Designing a minibinder against a DUF2383 domain-containing protein

The target is a DUF2383 domain-containing protein from Latilactobacillus sakei.

Target sequence: MRNQHIQLSAEDYVIQWNRFLEQFIVFETVFSEYTQTSKNITRGKKLVGENLQLLSRYSIKNLAALKRFVEQVHCIEPPSEFSEVHTQLRIVIDHYVQAAEDLIAAIGQHDGAQLLAKLETNRQIQKRQCYKINQLLNHIGTLKAEPISKSG

Starting binder: MSERYDEIVERVAEAVDAAGGDRDRLKEAVRRIRAEFDEVSEYAFKGAALVAFDEVRERGGPLPDDHISVFD

Structure prediction before any mutation:
């Protein structure tokens, strides 16, 4: 039971992050799928223009949805003992979103080996941010939170 | 990528409106839609559904707060 109207309890903070992570994990697996689909389109060069344009259009929509979704972090108010960890979580999420932007820009601008290299670079950046999120949440004792690292 | 992506977005957005804020009705509707698009990968389907959820939210439609649990 909490009577807080100014500051979240540690329990409420963990609950809010678990809810955020449930949807964040779905976004992460979607971006893993887009990366894999882009690689497959590269193999079928004759049809790549049409398929790549469609993929670009859908990934732009998912990026916009992701950006609106992560703004919900503003609704998470950390207790003072988690203030530093919370700051790092926000930075890590910002880096994840930037990599998603760069990934999708690459889908729309490049072909051949340059596209493949940019896809791989930005996916590795995203995977590293997911690893950091797991490490930060383990630090605050949220061992029941689902790990984000299952994305490919 | 399935050419059916826009169709999934439309079908899921319609399901959100029809469910009227009821998460369990939305879950049932999304499961039925998923079965109609079984050639689409699970994650591509989820990508389209996330777009539909975002679009309904942006226009003030009846998206349940716990809508992501429809994938459970």
């Amino acid at each position: 039971m909490r009577n807080q109207h100014i500051q979240l309890s540690a329990e409420d903070y963990v609950i809010q992050w678990n809810r955020f992570l449930e949807q964040f994990i779905v976004f992460e697996t979607v971006f893993s799928e887009y990366t894999q689909t882009s690689k497959n389109i590269t193999r079928g060069k004759k049809l790549v223009g049409e398929n790549l344009q469609l993929l670009s259009r859908y990934s732009i929509k998912n990026l916009a949805a992701l950006k609106r979704f992560v703004e919900q972090v503003h609704c998470i108010e950390p207790p003072s003992e988690f203030s530093e960890v919370h700051t790092q979580l926000r930075i890590v999420i910002d880096h994840y979103v930037q990599a998603a932007e760069d990934l999708i820009a690459a889908i729309g601008q490049h072909d051949g080996a340059q596209l493949l290299a940019k896809l791989e670079t930005n996916r590795q950046i995203q995977k590293r941010q997911c690893y950091k999120i797991n490490q930060l949440l383990n630090h605050i004792g949220t061992l029941k939170a689902e790990p984000i690292s299952k994305s490919g | 990528m399935s050419e059916r992506y826009d169709e999934i977005v439309e079908r899921v957005a319609e399901a959100v409106d029809a469910a009227g804020g009821d998460r369990d009705r939305l879950k049932e509707a999304v499961r039925r839609i998923r079965a109609e698009f079984d050639e689409v990968s699970e994650y591509a389907f989820k990508g389209a559904a996330l777009v539909a959820f975002d679009e309904v939210r942006e226009r003030g439609g009846p998206l349940p707060d716990d809508h992501i649990s429809v994938f459970d």

Every structure and every effect on binding described here is a computed prediction, not a measurement.

Trial 1. Q: Would Y43L/I68V bind the target better or worse than the starting design, our first incumbent? A: Far worse, by prediction. Binder L43 still lies against target T29 and E33, but V68 keeps only target Q23, losing E22 and V26. Binder M1 also leaves target Y34 and Y58. Both edits shrink a packing side chain, so either could be responsible.

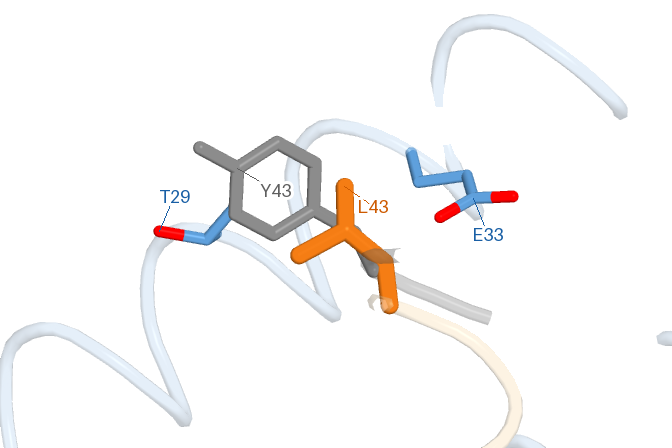
Y43L beside target T29 and E33, with the old side chain gray, the new one orange and target residues blue. The close-ups each come from a single predicted structure, whose polar contacts are dashed; some don't hold up in repeat predictions, and the text doesn't count them.

Trial 2. Q: Does D6W/K46M/L50Q/I68N bind more tightly than the incumbent? A: No, predicted binding is far weaker, and the variant cannot be placed reliably. Binder D6 had formed salt bridges with target R57 and K61, while binder K46, L50 and I68 surrounded target V26. Losing that acid and putting polar amides on a greasy patch are both plausible costs.

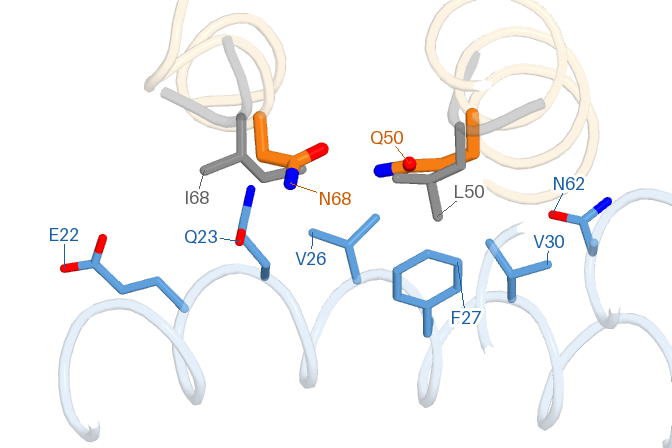
L50Q and I68N with target E22, Q23, V26, F27, V30 and N62.

Trial 3. Q: What is the predicted effect of Y5F/A44R on binding? A: Positive. Where binder A44 only grazed target E33, the long, positive arginine forms salt bridges with target E33 and E50 and a hydrogen bond to T37. Binder F5 gives up a hydrogen bond to target Y34 but stays against Y58. The arginine seems the likelier contributor, though neither edit is tested alone. Both carry forward.

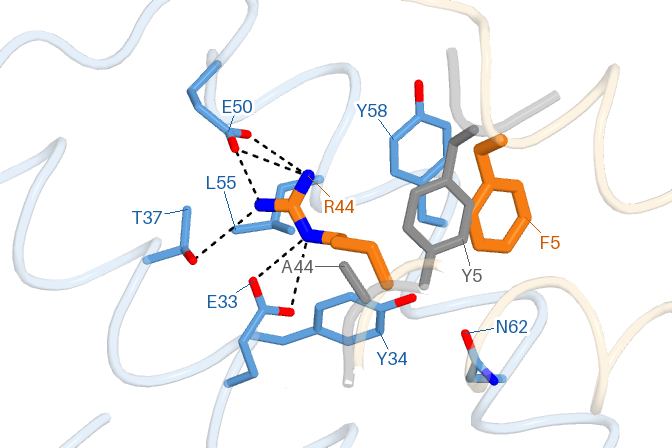
Y5F and A44R among target residues including E33, Y34, T37, E50 and Y58.

Trial 4. Q: Would F5L/S41N/G47F/L50V bind better or worse than the incumbent? A: Far worse, in the model. The binder adopts a different pose, with F47 against target L21, F24, I25 and their neighbours. Binder G47 had made a backbone hydrogen bond to target N62, and that close approach may leave no room for a ring. Position 50 also loses its hold on target Q23, V26 and F27.

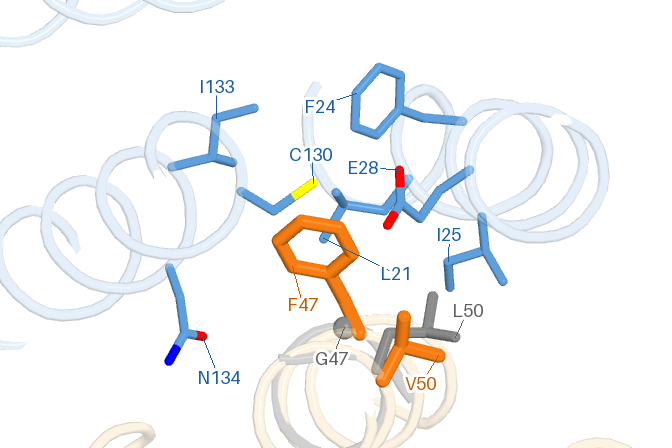
G47F and L50V near target L21, F24, I25 and I133, with the incumbent overlaid on the variant's pose.

Trial 5. Q: Does F5N/Y43L bind more tightly than the incumbent? A: No, computed binding is much weaker, with no dependable pose. Two aromatic rings go at once: binder F5 from target Y58, and binder Y43 from target T29 and E33. Y43L has now featured in two large setbacks, although never by itself.

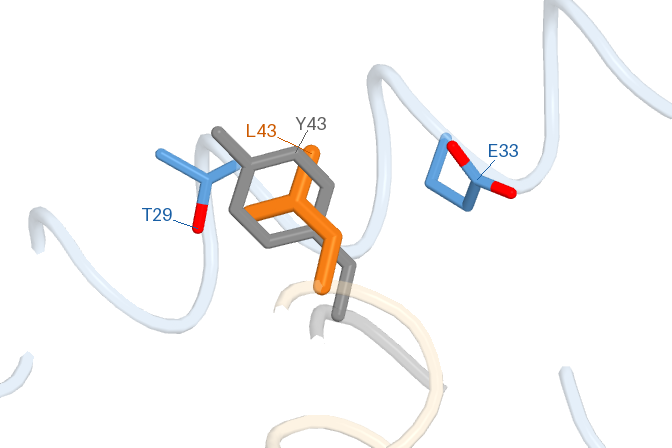
Y43L with target T29 and E33.

Trial 6. Q: What is the expected effect of D6V/Y43H/D54V/F71I on binding? A: Negative. Binder H43 keeps the tyrosine's partners and I71 rests on target V26, but the valines erase salt bridges to target R57, K61 and R68, and the pose shifts. Their packing on target Y58, K61 and A65 may be a poor substitute for pairing charges.

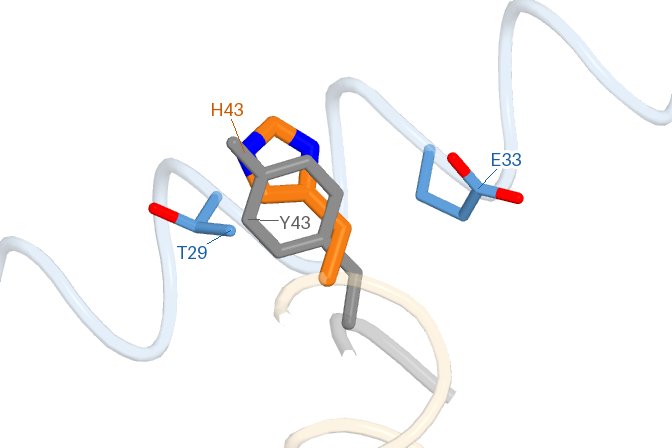
Y43H next to target T29 and E33.

Trial 7. Q: Would S2A/F5N/S41A/R44L bind better or worse than the incumbent? A: Neither; the prediction is about the same, and the incumbent stays. Binder A2 and A41 make no lasting contact, and R44's salt bridges disappear. However, binder N5 and L44 both lie against target Y58, while binder Y43 picks up target Y34 and T37, which may compensate. With F5N tolerated here, Y43L looks more suspect in trial 5.

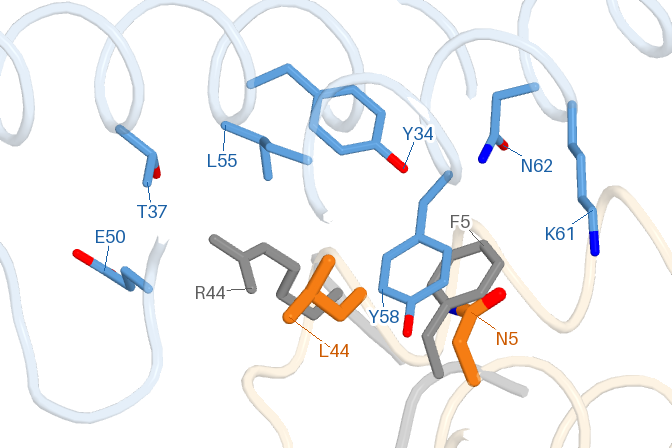
R44L and F5N among target residues including Y34, T37, E50 and Y58.

Trial 8. Q: Does M1F/L50I/V51Y/D54W bind more tightly than the incumbent? A: No, it is predicted to be far weaker, and no trustworthy pose emerges. Binder V51 had fitted against target K61 and N62, and binder D54 against target A65 and R68. Large rings may crowd this face of the binder's third helix, and tryptophan cannot replace the salt bridge to target R68.

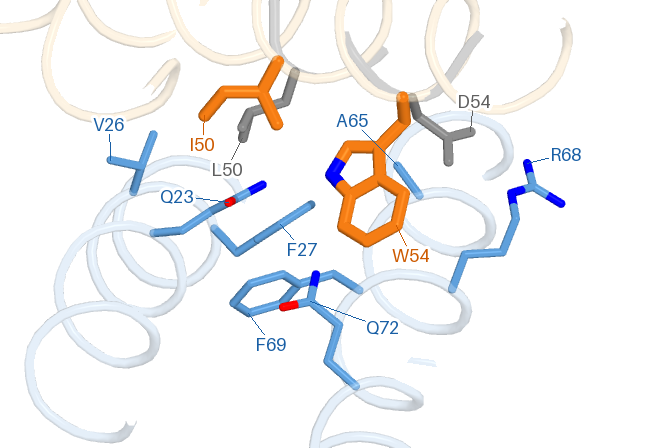
L50I and D54W overlaid on the incumbent's pose, near target V26, F27, A65 and R68.

Trial 9. Q: How does S2A/R44L/D54I/E58L affect predicted binding? A: Very negatively. Both salt bridges to target R68 vanish, and the binder slides, bringing I54 against target Q23, F27 and F69. Since S2A and R44L were tolerated in trial 7, losing the two acids is the likelier cause.

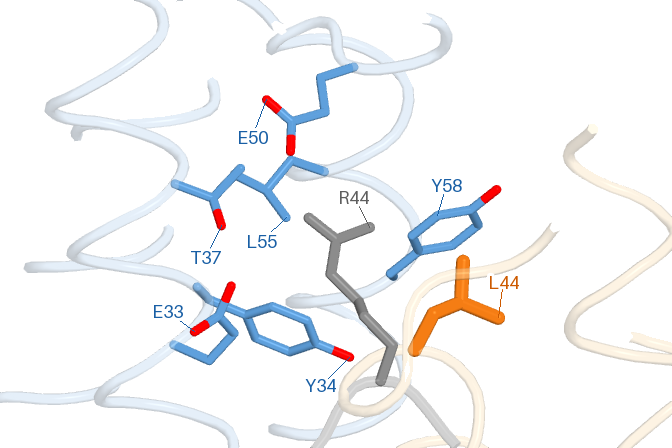
R44L with target E33, Y34, T37, E50, L55 and Y58.

Trial 10. Q: Would Y43W bind better or worse than the incumbent? A: Better, by prediction, and it becomes the new incumbent. Binder W43 touches the same target residues as the tyrosine, T29 and E33, so the contacts alone do not explain the gain. The broader ring may cover them more fully, which would fit the poorer results of variants carrying the smaller leucine or histidine.

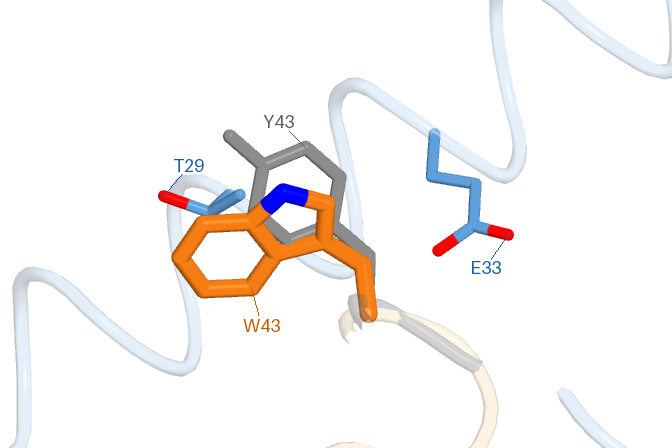
Y43W beside target T29 and E33.

Trial 11. Q: Does V51I/F71L bind more tightly than the incumbent? A: No, modelled binding is weaker. Binder I51 retains target K61 and N62, and binder L71 settles onto target V26, which F71 only brushed. Contacts elsewhere come and go, including a lost salt bridge between binder D6 and target K61. Extra bulk at position 51 may disturb that lysine, but the cause is unclear.

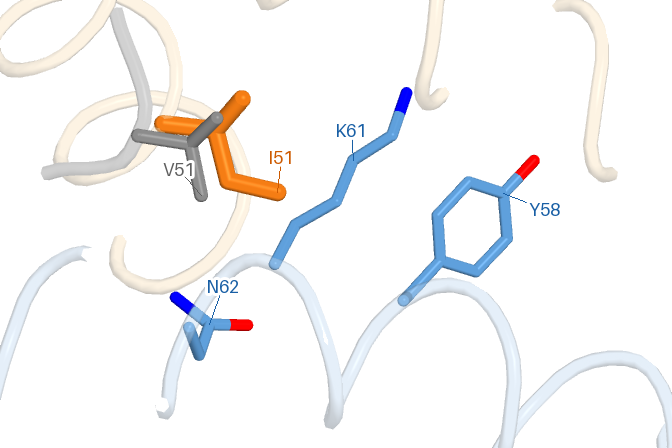
V51I with target Y58, K61 and N62.

Trial 12. Q: What is the predicted effect of S2R/F5L/D6Y/S41E on binding? A: Strongly negative, with the binder's placement left uncertain. D6Y removes the acid that paired with target R57 and K61, and F5L takes a ring away from target Y58. S41E replaces a hydrogen-bond partner of target E33 with a charge that could repel it. Any of the edits may contribute.

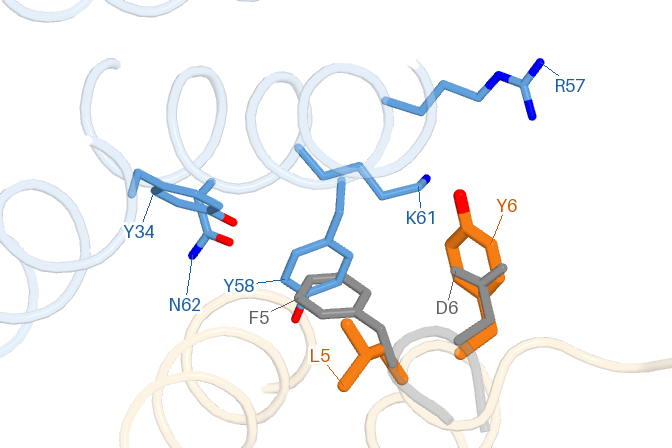
D6Y and F5L with target Y34, R57, Y58, K61 and N62.

Trial 13. Q: Would M1D/L26F/E58Q/F71L bind better or worse than the incumbent? A: Better, as computed, and all four edits carry forward. Binder Q58 still leans on target R68 without the salt bridge, and binder L71 sits against target V26. Binder D1 hardly reaches the target, and F26 makes no consistent contact. The unedited binder D66 gains a salt bridge to target R19 and a hydrogen bond to Q23, which binder L50 and H67 release. No single edit can claim the gain, but F71L's presence points toward V51I as the trouble in trial 11.

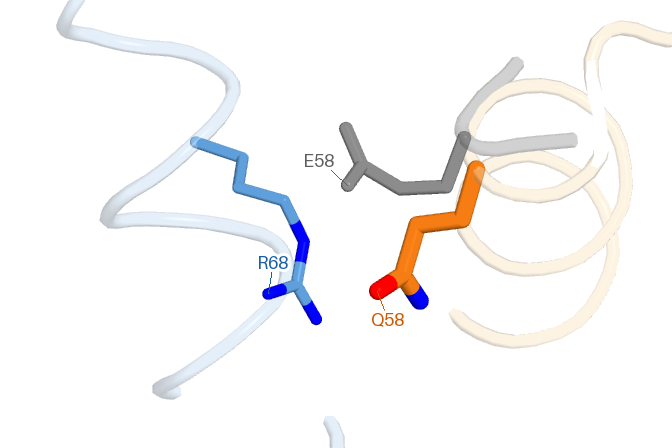
E58Q beside target R68.

Trial 14. Q: Does I68V bind more tightly than the incumbent? A: No, it is predicted to be weaker. Binder I68 nestles among target Q23, V26, F27 and F69. Valine, one carbon smaller, loses both aromatic partners and the backbone hydrogen bond to target Q23, suggesting that this pocket needs isoleucine's reach.

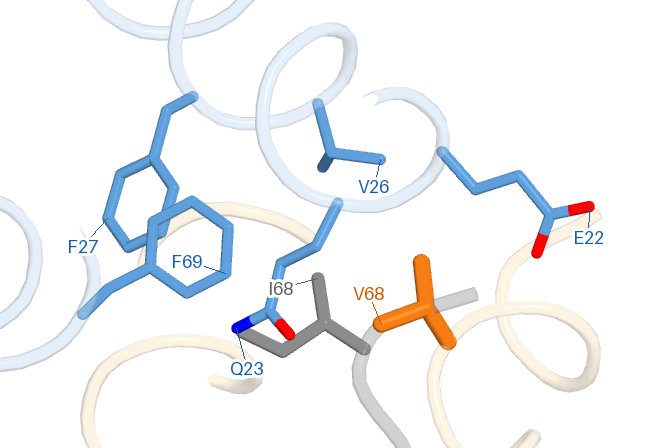
I68V with target E22, Q23, V26, F27 and F69.

Trial 15. Q: What is the effect of K46I/L50I/D66Y/I68T on modelled binding? A: Strongly negative. Binder Y66 loses the salt bridge to target R19 and the hydrogen bond to Q23, and the small, polar T68 holds only target V26. Binder I46 merely skims the surface, although I50 keeps its packing and adds target V30. The lost contacts point mainly to positions 66 and 68.

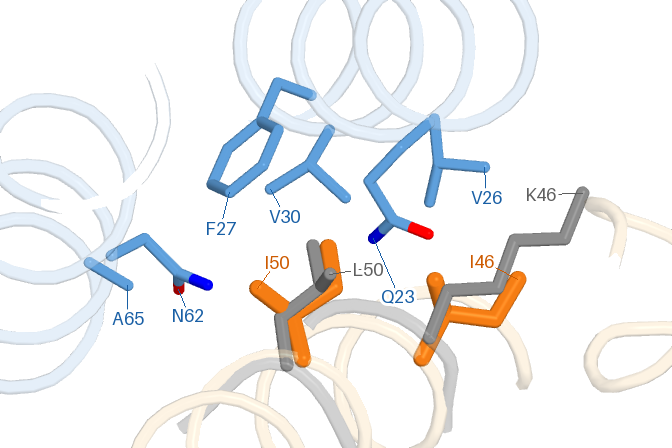
L50I and K46I among target residues including Q23, V26, F27 and V30.

Trial 16. Q: Would D54A bind better or worse than the incumbent? A: Far worse, by prediction, with no convincing pose. Binder D54 had rested on target A65 and R68 and, after E58Q, supplied the only salt bridge to that arginine. This lone edit shows that the aspartate matters, probably through its charge, as variants with valine, tryptophan or isoleucine here also fell behind.

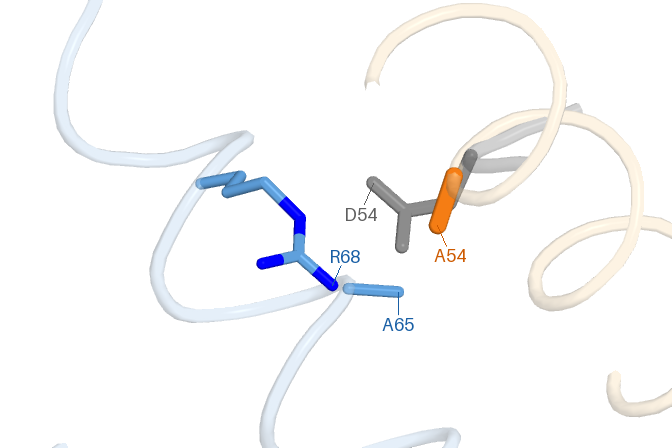
D54A overlaid on the incumbent's pose, with target A65 and R68.

The best design is the incumbent from trial 13. It carries M1D/Y5F/L26F/Y43W/A44R/E58Q/F71L and is predicted to bind far better than the start, with a confidently modelled interface.

Final binder: DSERFDEIVERVAEAVDAAGGDRDRFKEAVRRIRAEFDEVSEWRFKGAALVAFDEVRQRGGPLPDDHISVLD

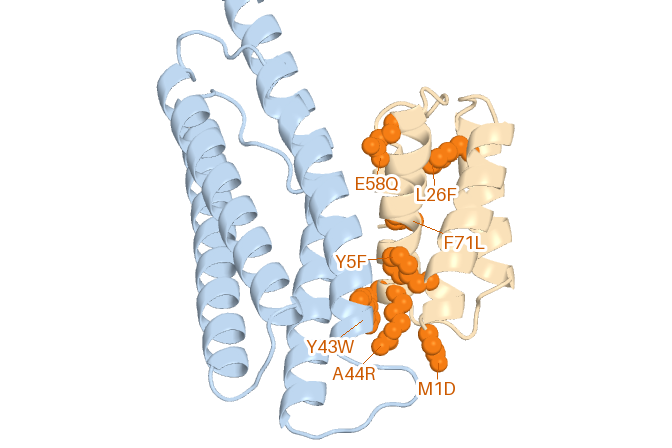
The final complex, with the target pale blue, the binder pale orange and side chains that differ from the start as orange spheres.

So what does this target want? The predictions favor hydrophobic cover for target V26, F27 and F69, supplied by binder L50, I68 and L71, together with a broad aromatic at binder position 43, where tryptophan finishes against target E33 and Y34. They also favor acids facing the target's basic residues: most clearly binder D54 for target R68, and probably D6 for target R57 and K61, and D66 for target R19.

Binder F5 on target Y58 and binder R44 opposite target E50 suit the interface, though both can be replaced in some combinations, and position 58 can do without its charge. The predictions argue against shrinking binder residues 43 or 68 or removing the acid at 54. Less certainly, since those edits always came with others, they also disfavor extra bulk at binder G47 and V51, where the helix runs close to target N62.